# Reshaping a nanobody against a DUF1488 protein

Our target is a DUF1488 domain-containing protein from an unclassified Tardiphaga, and the sequence may cover just one domain.

Here is the target: MWKWTIKFDKAFEIPTYRVKANGLIVGTIRKLGTEWSWEVAFPGQTMPDECRGTRPTRDECQEAIRETVQALTKGMSRDEAIGMIVSGIYLT

The site spans strands, loops and a helix near the C terminus, and offers both charged and hydrophobic surface. Against it we set a nanobody of 116 residues.

Here is the starting design: EVQLVESGGGLVQAGGSLRLSCAASGSIFSIYAMGWYRQAPGKQRVVVASISDDGEIYYSNSVKGRFTISRDNAKNTVYLQMNSLKPEDTAVYYCWLIGLGNILYWGQGTQVTVSS

Numbering runs sequentially along each chain and follows no antibody scheme. Every replacement is in the binder, and each trial is compared with the best design so far, the incumbent. All the structures and changes in binding come from computation, and none is confirmed by experiment.

## Trial 1: D53->E + Y58->H

For the D53->E + Y58->H variant, binding probably stays about the same. Both positions lie in CDR2. Glutamate keeps the salt bridges to target K7 and K20, though it loses target R18. Histidine, like tyrosine, hydrogen-bonds to target D79 and rests against I82. The chemistry is largely conserved, and the starting design remains the incumbent.

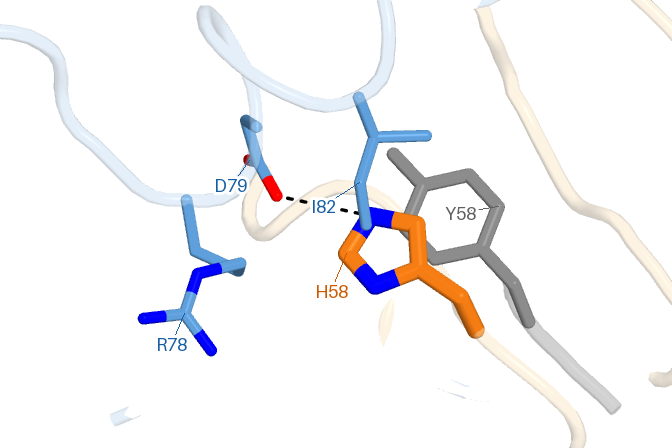
Y58->H near target R78, D79 and I82, with the old side chain in gray, the new one in orange and target residues in blue. These views use one predicted model apiece and draw its polar contacts as dashes; the discussion ignores those that don't recur across predictions.

## Trial 2: D53->Q + Y58->K

D53->Q + Y58->K brings a large predicted loss of affinity. The variant cannot be placed reliably on the target, so we have no new contacts to read. Glutamine removes the charge that paired with target K7, R18 and K20, while lysine puts a flexible cation where a ring met target I82. Either could be responsible.

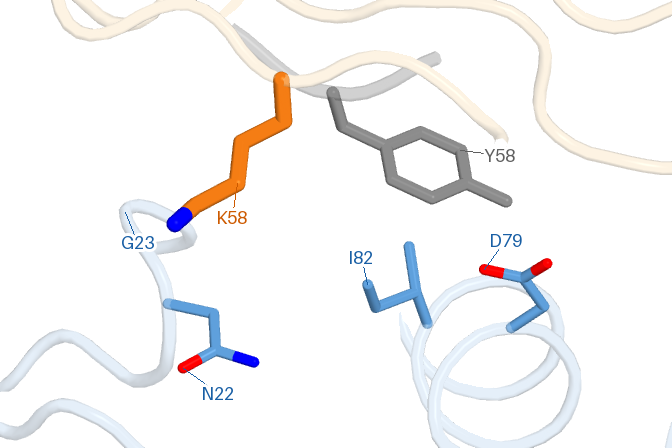
Y58->K with target N22, G23, D79 and I82.

## Trial 3: Y32->E

Next is Y32->E, and the predicted verdict is neutral. This CDR1 tyrosine hydrogen-bonds to target D9 and lies against R18 and I25. Glutamate retains only the contact with target I25, which suggests that the ring's other interactions add little here. The incumbent keeps its tyrosine.

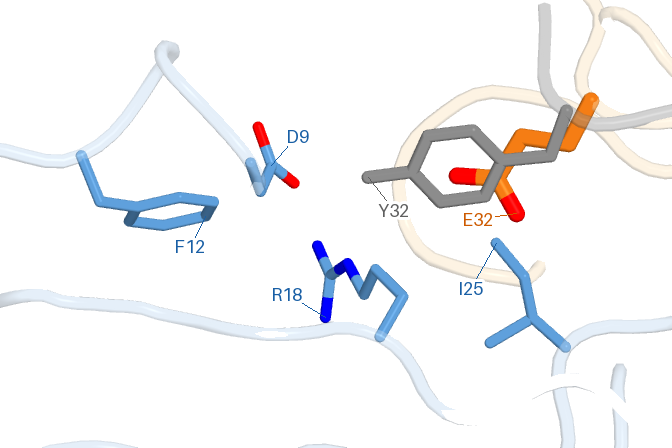
Y32->E with target D9, F12, R18 and I25.

## Trial 4: N102->S + L104->F

With N102->S + L104->F, binding probably deteriorates sharply. In the incumbent, both CDR3 residues touch target P43, and the asparagine hydrogen-bonds to the backbone of target A41. The variant has no dependable binding geometry. Serine may be too short for that bond, or phenylalanine too bulky for its place; we cannot separate the two.

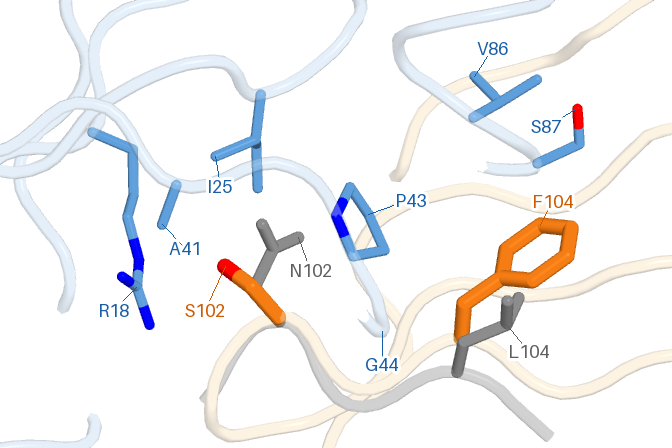
N102->S + L104->F with target R18, I25, A41, P43, G44, V86 and S87.

## Trial 5: W96->E

W96->E leaves predicted affinity roughly level. Neither side chain holds a steady target contact from this spot at the base of CDR3, yet the nanobody shifts. Binder I31 and Y32 pick up contacts, while binder R45 leaves target I89 and binder D54 loses its salt bridge to target K20. These changes may offset each other, and tryptophan stays.

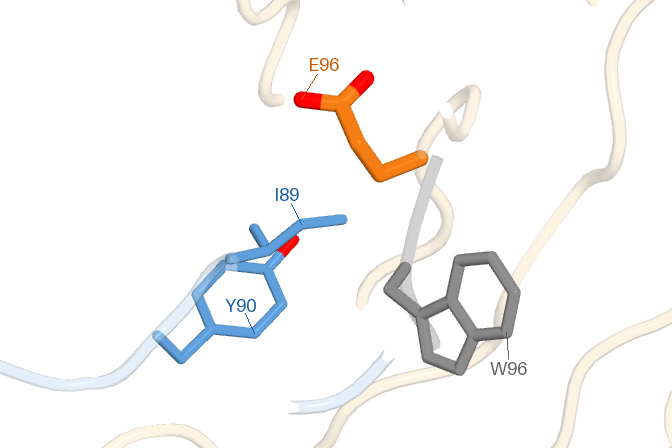
W96->E with target I89 and Y90.

## Trial 6: D54->G + L104->I

For D54->G + L104->I, the computed verdict is no real change. Glycine gives up the CDR2 salt bridge to target K20, and isoleucine meets target S87 where leucine met P43. That salt bridge looks dispensable, unless the second replacement compensates. Neither is carried forward from this trial.

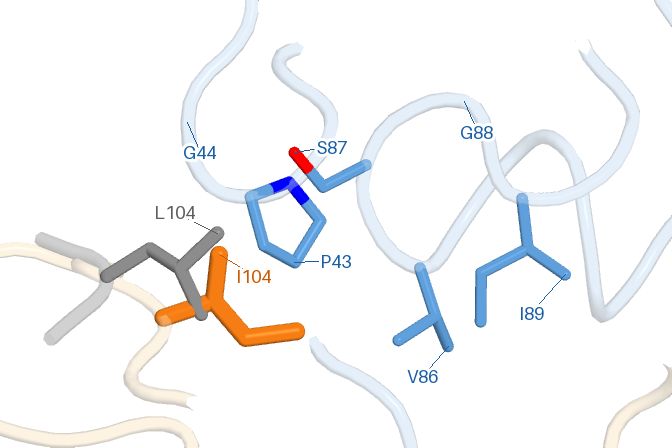
L104->I with target P43, G44, V86, S87, G88 and I89.

## Trial 7: E56->D + I98->T

The E56->D + I98->T variant probably binds much as the incumbent does. In CDR2, glutamate reaches target K3 for a salt bridge and hydrogen-bonds to the backbone of target G23; the shorter aspartate only grazes them. In CDR3, threonine preserves isoleucine's contact with target P43. New hydrogen bonds, from binder N61 to target R78 and binder N102 to the target I25 backbone, may cover the losses. The incumbent stands.

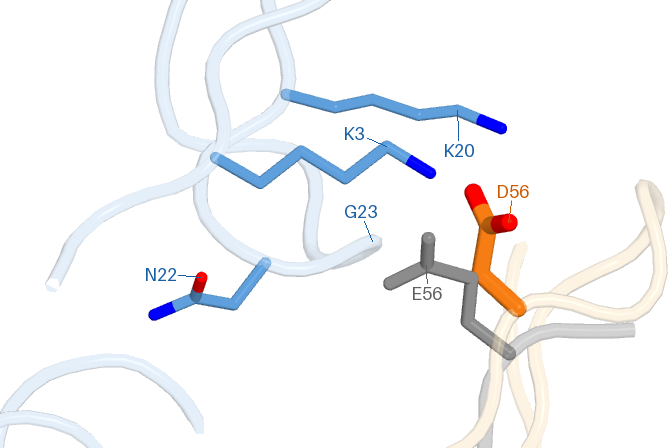
E56->D with target K3, K20, N22 and G23.

## Trial 8: D54->I

D54->I produces a steep drop in predicted affinity, and no trustworthy complex emerges. The aspartate's salt bridge to target K20 cannot be the whole story, since the glycine variant also lacks it. More likely, a branched hydrophobic side chain suits this CDR2 turn or its charged surroundings poorly, whereas aspartate and glycine both fit readily into turns.

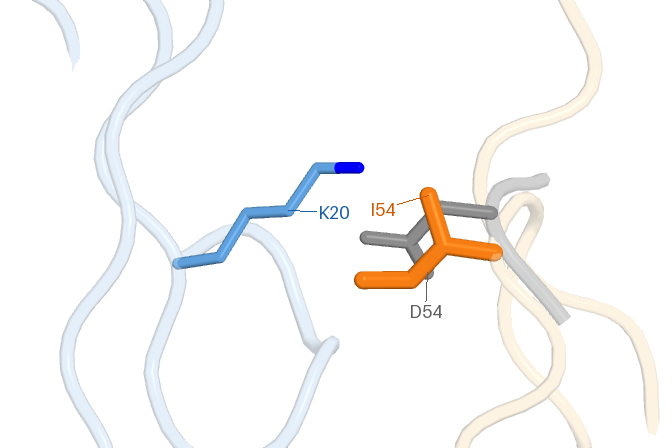
D54->I with target K20.

## Trial 9: N102->Q

Now N102->Q, where the verdict is a predicted gain. Glutamine keeps the hydrogen bond to the target A41 backbone and the contact with P43. It also touches target I25 and bonds to its backbone, while its own main chain bonds to that of target G44. An extra methylene plausibly helps the amide reach backbone groups on both the strand and the loop. This variant becomes the incumbent.

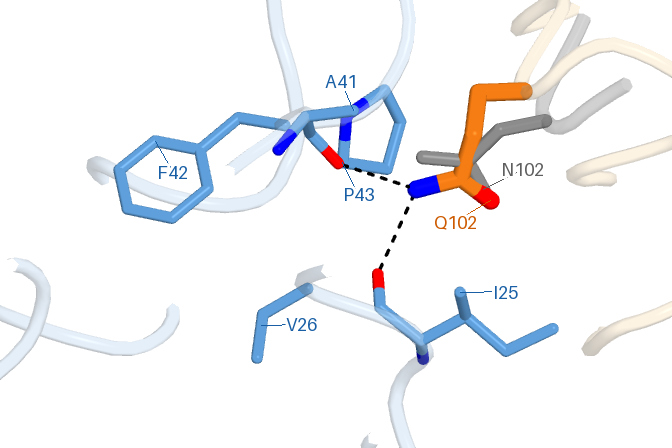
N102->Q with target I25, V26, A41, F42 and P43.

## Trial 10: Y58->N + L104->I

With Y58->N + L104->I, binding probably improves. Tyrosine lies against target R78, D79 and I82 and hydrogen-bonds to D79. Asparagine keeps the I82 contact but bonds instead to target N22, through both its side chain and backbone. Position 104 exchanges target S87 for P43 while retaining V86, a fitting environment for an aliphatic group. This trial alone cannot divide the credit, and both replacements enter the incumbent.

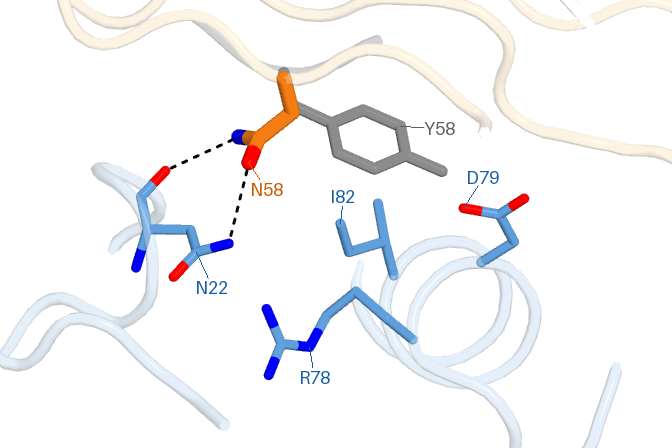
Y58->N with target N22, R78, D79 and I82.

## Trial 11: S52->Y + N58->Y

S52->Y + N58->Y leads to a large predicted loss, with no reliable placement on the target. The small CDR2 serine sits against target G23, where a tyrosine may simply lack room. The other replacement removes the amide that bonds to target N22. Tyrosine at 58 gives a defined complex in earlier designs, so suspicion falls on position 52, without proof.

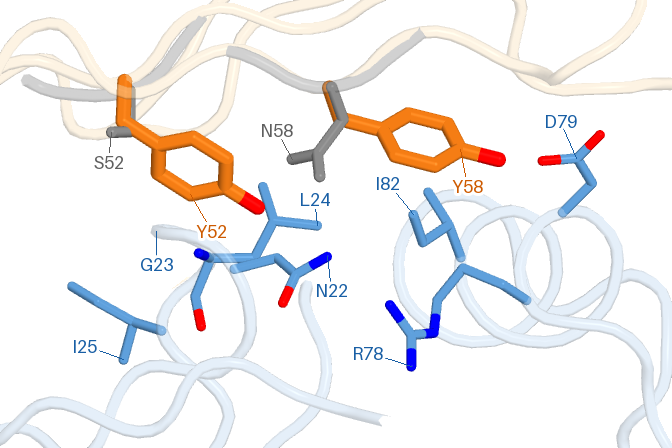
S52->Y + N58->Y, laid onto the earlier design's pose, with target N22, G23, L24, I25, R78, D79 and I82.

## Trial 12: N58->Y + Q102->N

For N58->Y + Q102->N, the modelled verdict is a loss. Tyrosine returns to target D79 and gives up the bonds to N22. Asparagine at 102, however, makes the same contacts here as glutamine, so contacts alone do not account for glutamine's earlier advantage. The visible change is at 58, though either replacement may contribute. The incumbent holds.

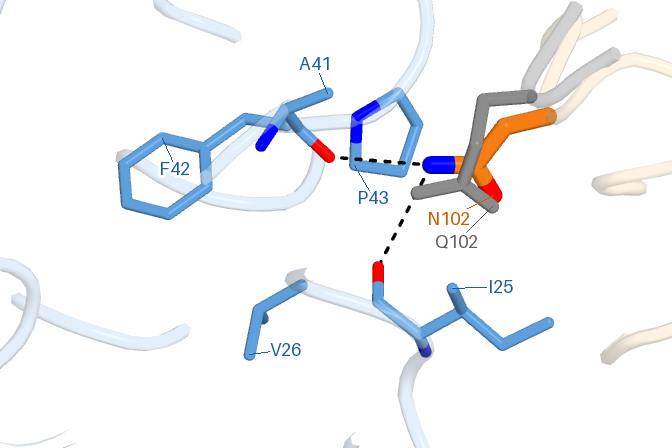
Q102->N with target I25, V26, A41, F42 and P43.

## Trial 13: F29->S + L100->F

For the F29->S + L100->F variant, binding probably strengthens. Position 29, in CDR1, has no steady target contact before or after. In CDR3, leucine at 100 has none in the incumbent either, and phenylalanine merely brushes target F12. The contacts do not explain the improvement, and we cannot assign it to either replacement. Both go into the new incumbent.

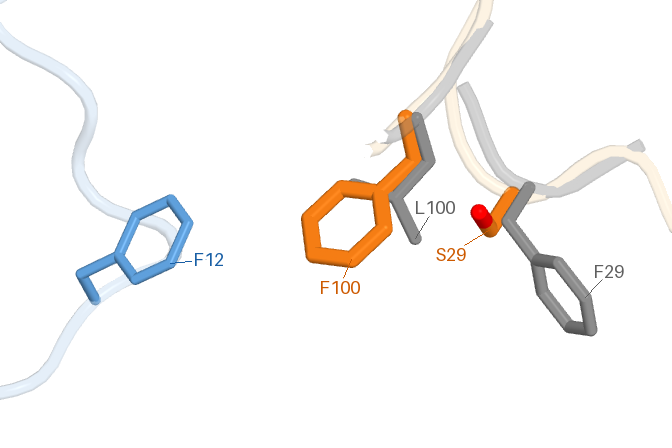
F29->S + L100->F with target F12.

## Trial 14: N58->Y

N58->Y on its own lowers predicted affinity. Tyrosine touches target R78 and I82 and hydrogen-bonds to D79, but the bonds to target N22 disappear. Binder S52 also loses its bond to the target G23 backbone, and binder V47 its contact with target G83. With position 58 isolated, we can infer that the compact amide seats CDR2 better against the target's N22–G23 loop. Asparagine stays.

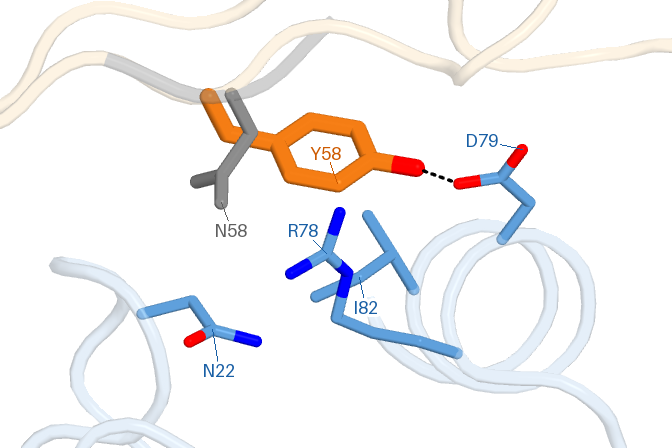
N58->Y with target N22, R78, D79 and I82.

## Trial 15: I98->L

Then I98->L, and the verdict is a large predicted loss. Isoleucine rests against target P43, whereas its isomer hardly reaches it. Binder Q102 loses both its contact with target P43 and its bond to the target I25 backbone, and binder S52 loses its bond to target G23. Threonine, tolerated earlier in a pair, shares isoleucine's branch at the beta carbon, so that shape may matter more than hydrophobicity.

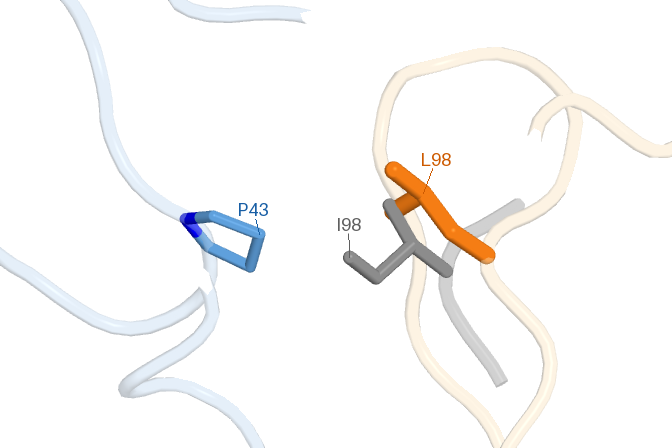
I98->L with target P43.

## Trial 16: A33->M + W96->L

With A33->M + W96->L, binding probably weakens greatly. In CDR1, methionine presses against target G23 and L24, where alanine only skims L24. Tryptophan at 96 by now touches target V86, and leucine does not. The nanobody shifts, and binder V47 comes away from target G83 and V86. Methionine may wedge the surfaces apart, or the lost ring may matter more than it did in the starting design. Neither replacement is kept.

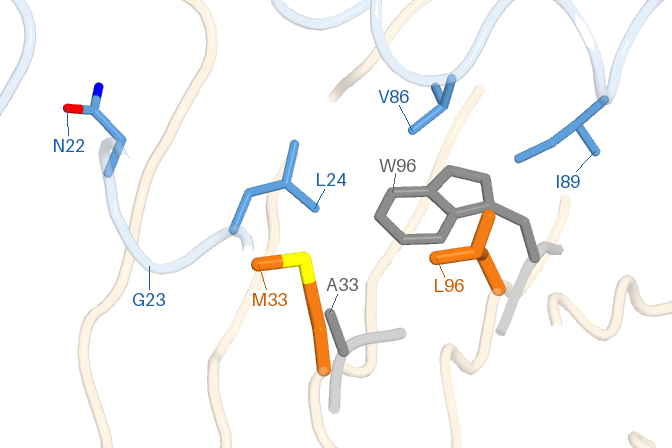
A33->M + W96->L with target N22, G23, L24, V86 and I89.

## Trial 17: N58->F

N58->F gives a predicted loss of affinity. The ring lies against target R78, D79 and I82 but cannot replace the hydrogen bonds to N22, and binder S52 again loses its bond to the target G23 backbone. Phenylalanine and tyrosine both fall short of asparagine, which suggests that polar bonding to this loop is worth more than aromatic contact with the helix.

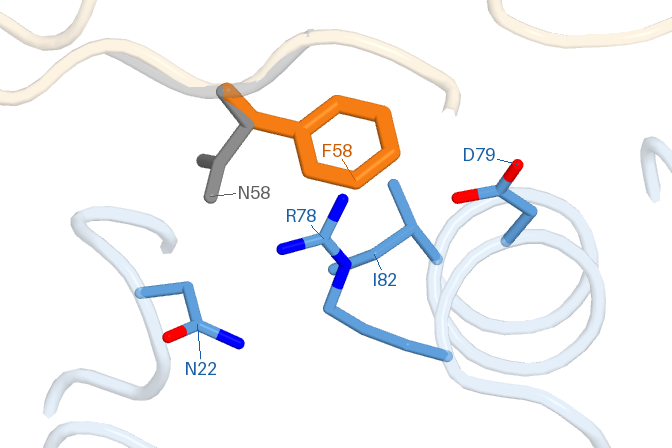
N58->F with target N22, R78, D79 and I82.

## What this target wants from a binder

The best design overall is the incumbent from trial 13, carrying F29->S + Y58->N + L100->F + N102->Q + L104->I. It is predicted to bind far better than the start, with a confidently modelled interface.

Here is its sequence: EVQLVESGGGLVQAGGSLRLSCAASGSISSIYAMGWYRQAPGKQRVVVASISDDGEINYSNSVKGRFTISRDNAKNTVYLQMNSLKPEDTAVYYCWLIGFGQIIYWGQGTQVTVSS

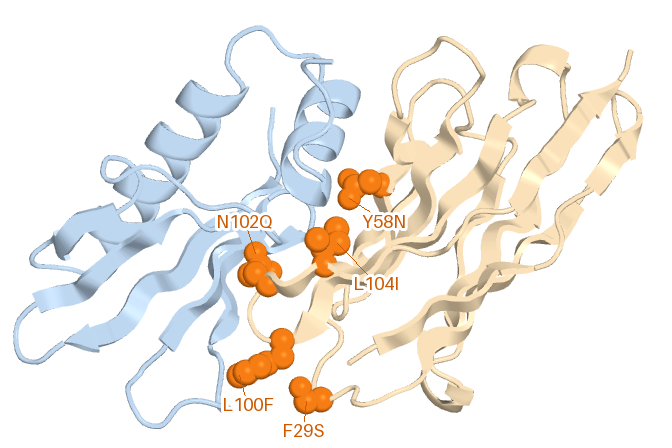
The whole final complex, with the target in pale blue, the binder in pale orange and side chains that differ from the start as orange spheres.

In CDR3, the predictions favor glutamine at 102, bonding to the backbone of target I25 and A41, and a beta-branched residue at 98 against target P43. Binder I104 and W96 meet target V86, and framework V47, W106 and R45 cover the target's helix and nearby I89. Binder S29 and F100 come as a favorable pair, for reasons that remain unclear.

In CDR2, the predictions favor asparagine at 58 for hydrogen bonds to target N22, and a small serine at 52 beside target G23. Acidic residues at binder 53, 54 and 56 face target K20 and K3, although individual salt bridges appear expendable.

The predictions argue against isoleucine at 54, leucine at 98, and tyrosine or phenylalanine in place of asparagine at 58. Added bulk at 33, 52 or 104 and loss of the charge at 53 also call for caution, though each appears only alongside another replacement. Overall, the modelled interface favors close-fitting side chains and amides that can bond to the target's exposed backbone.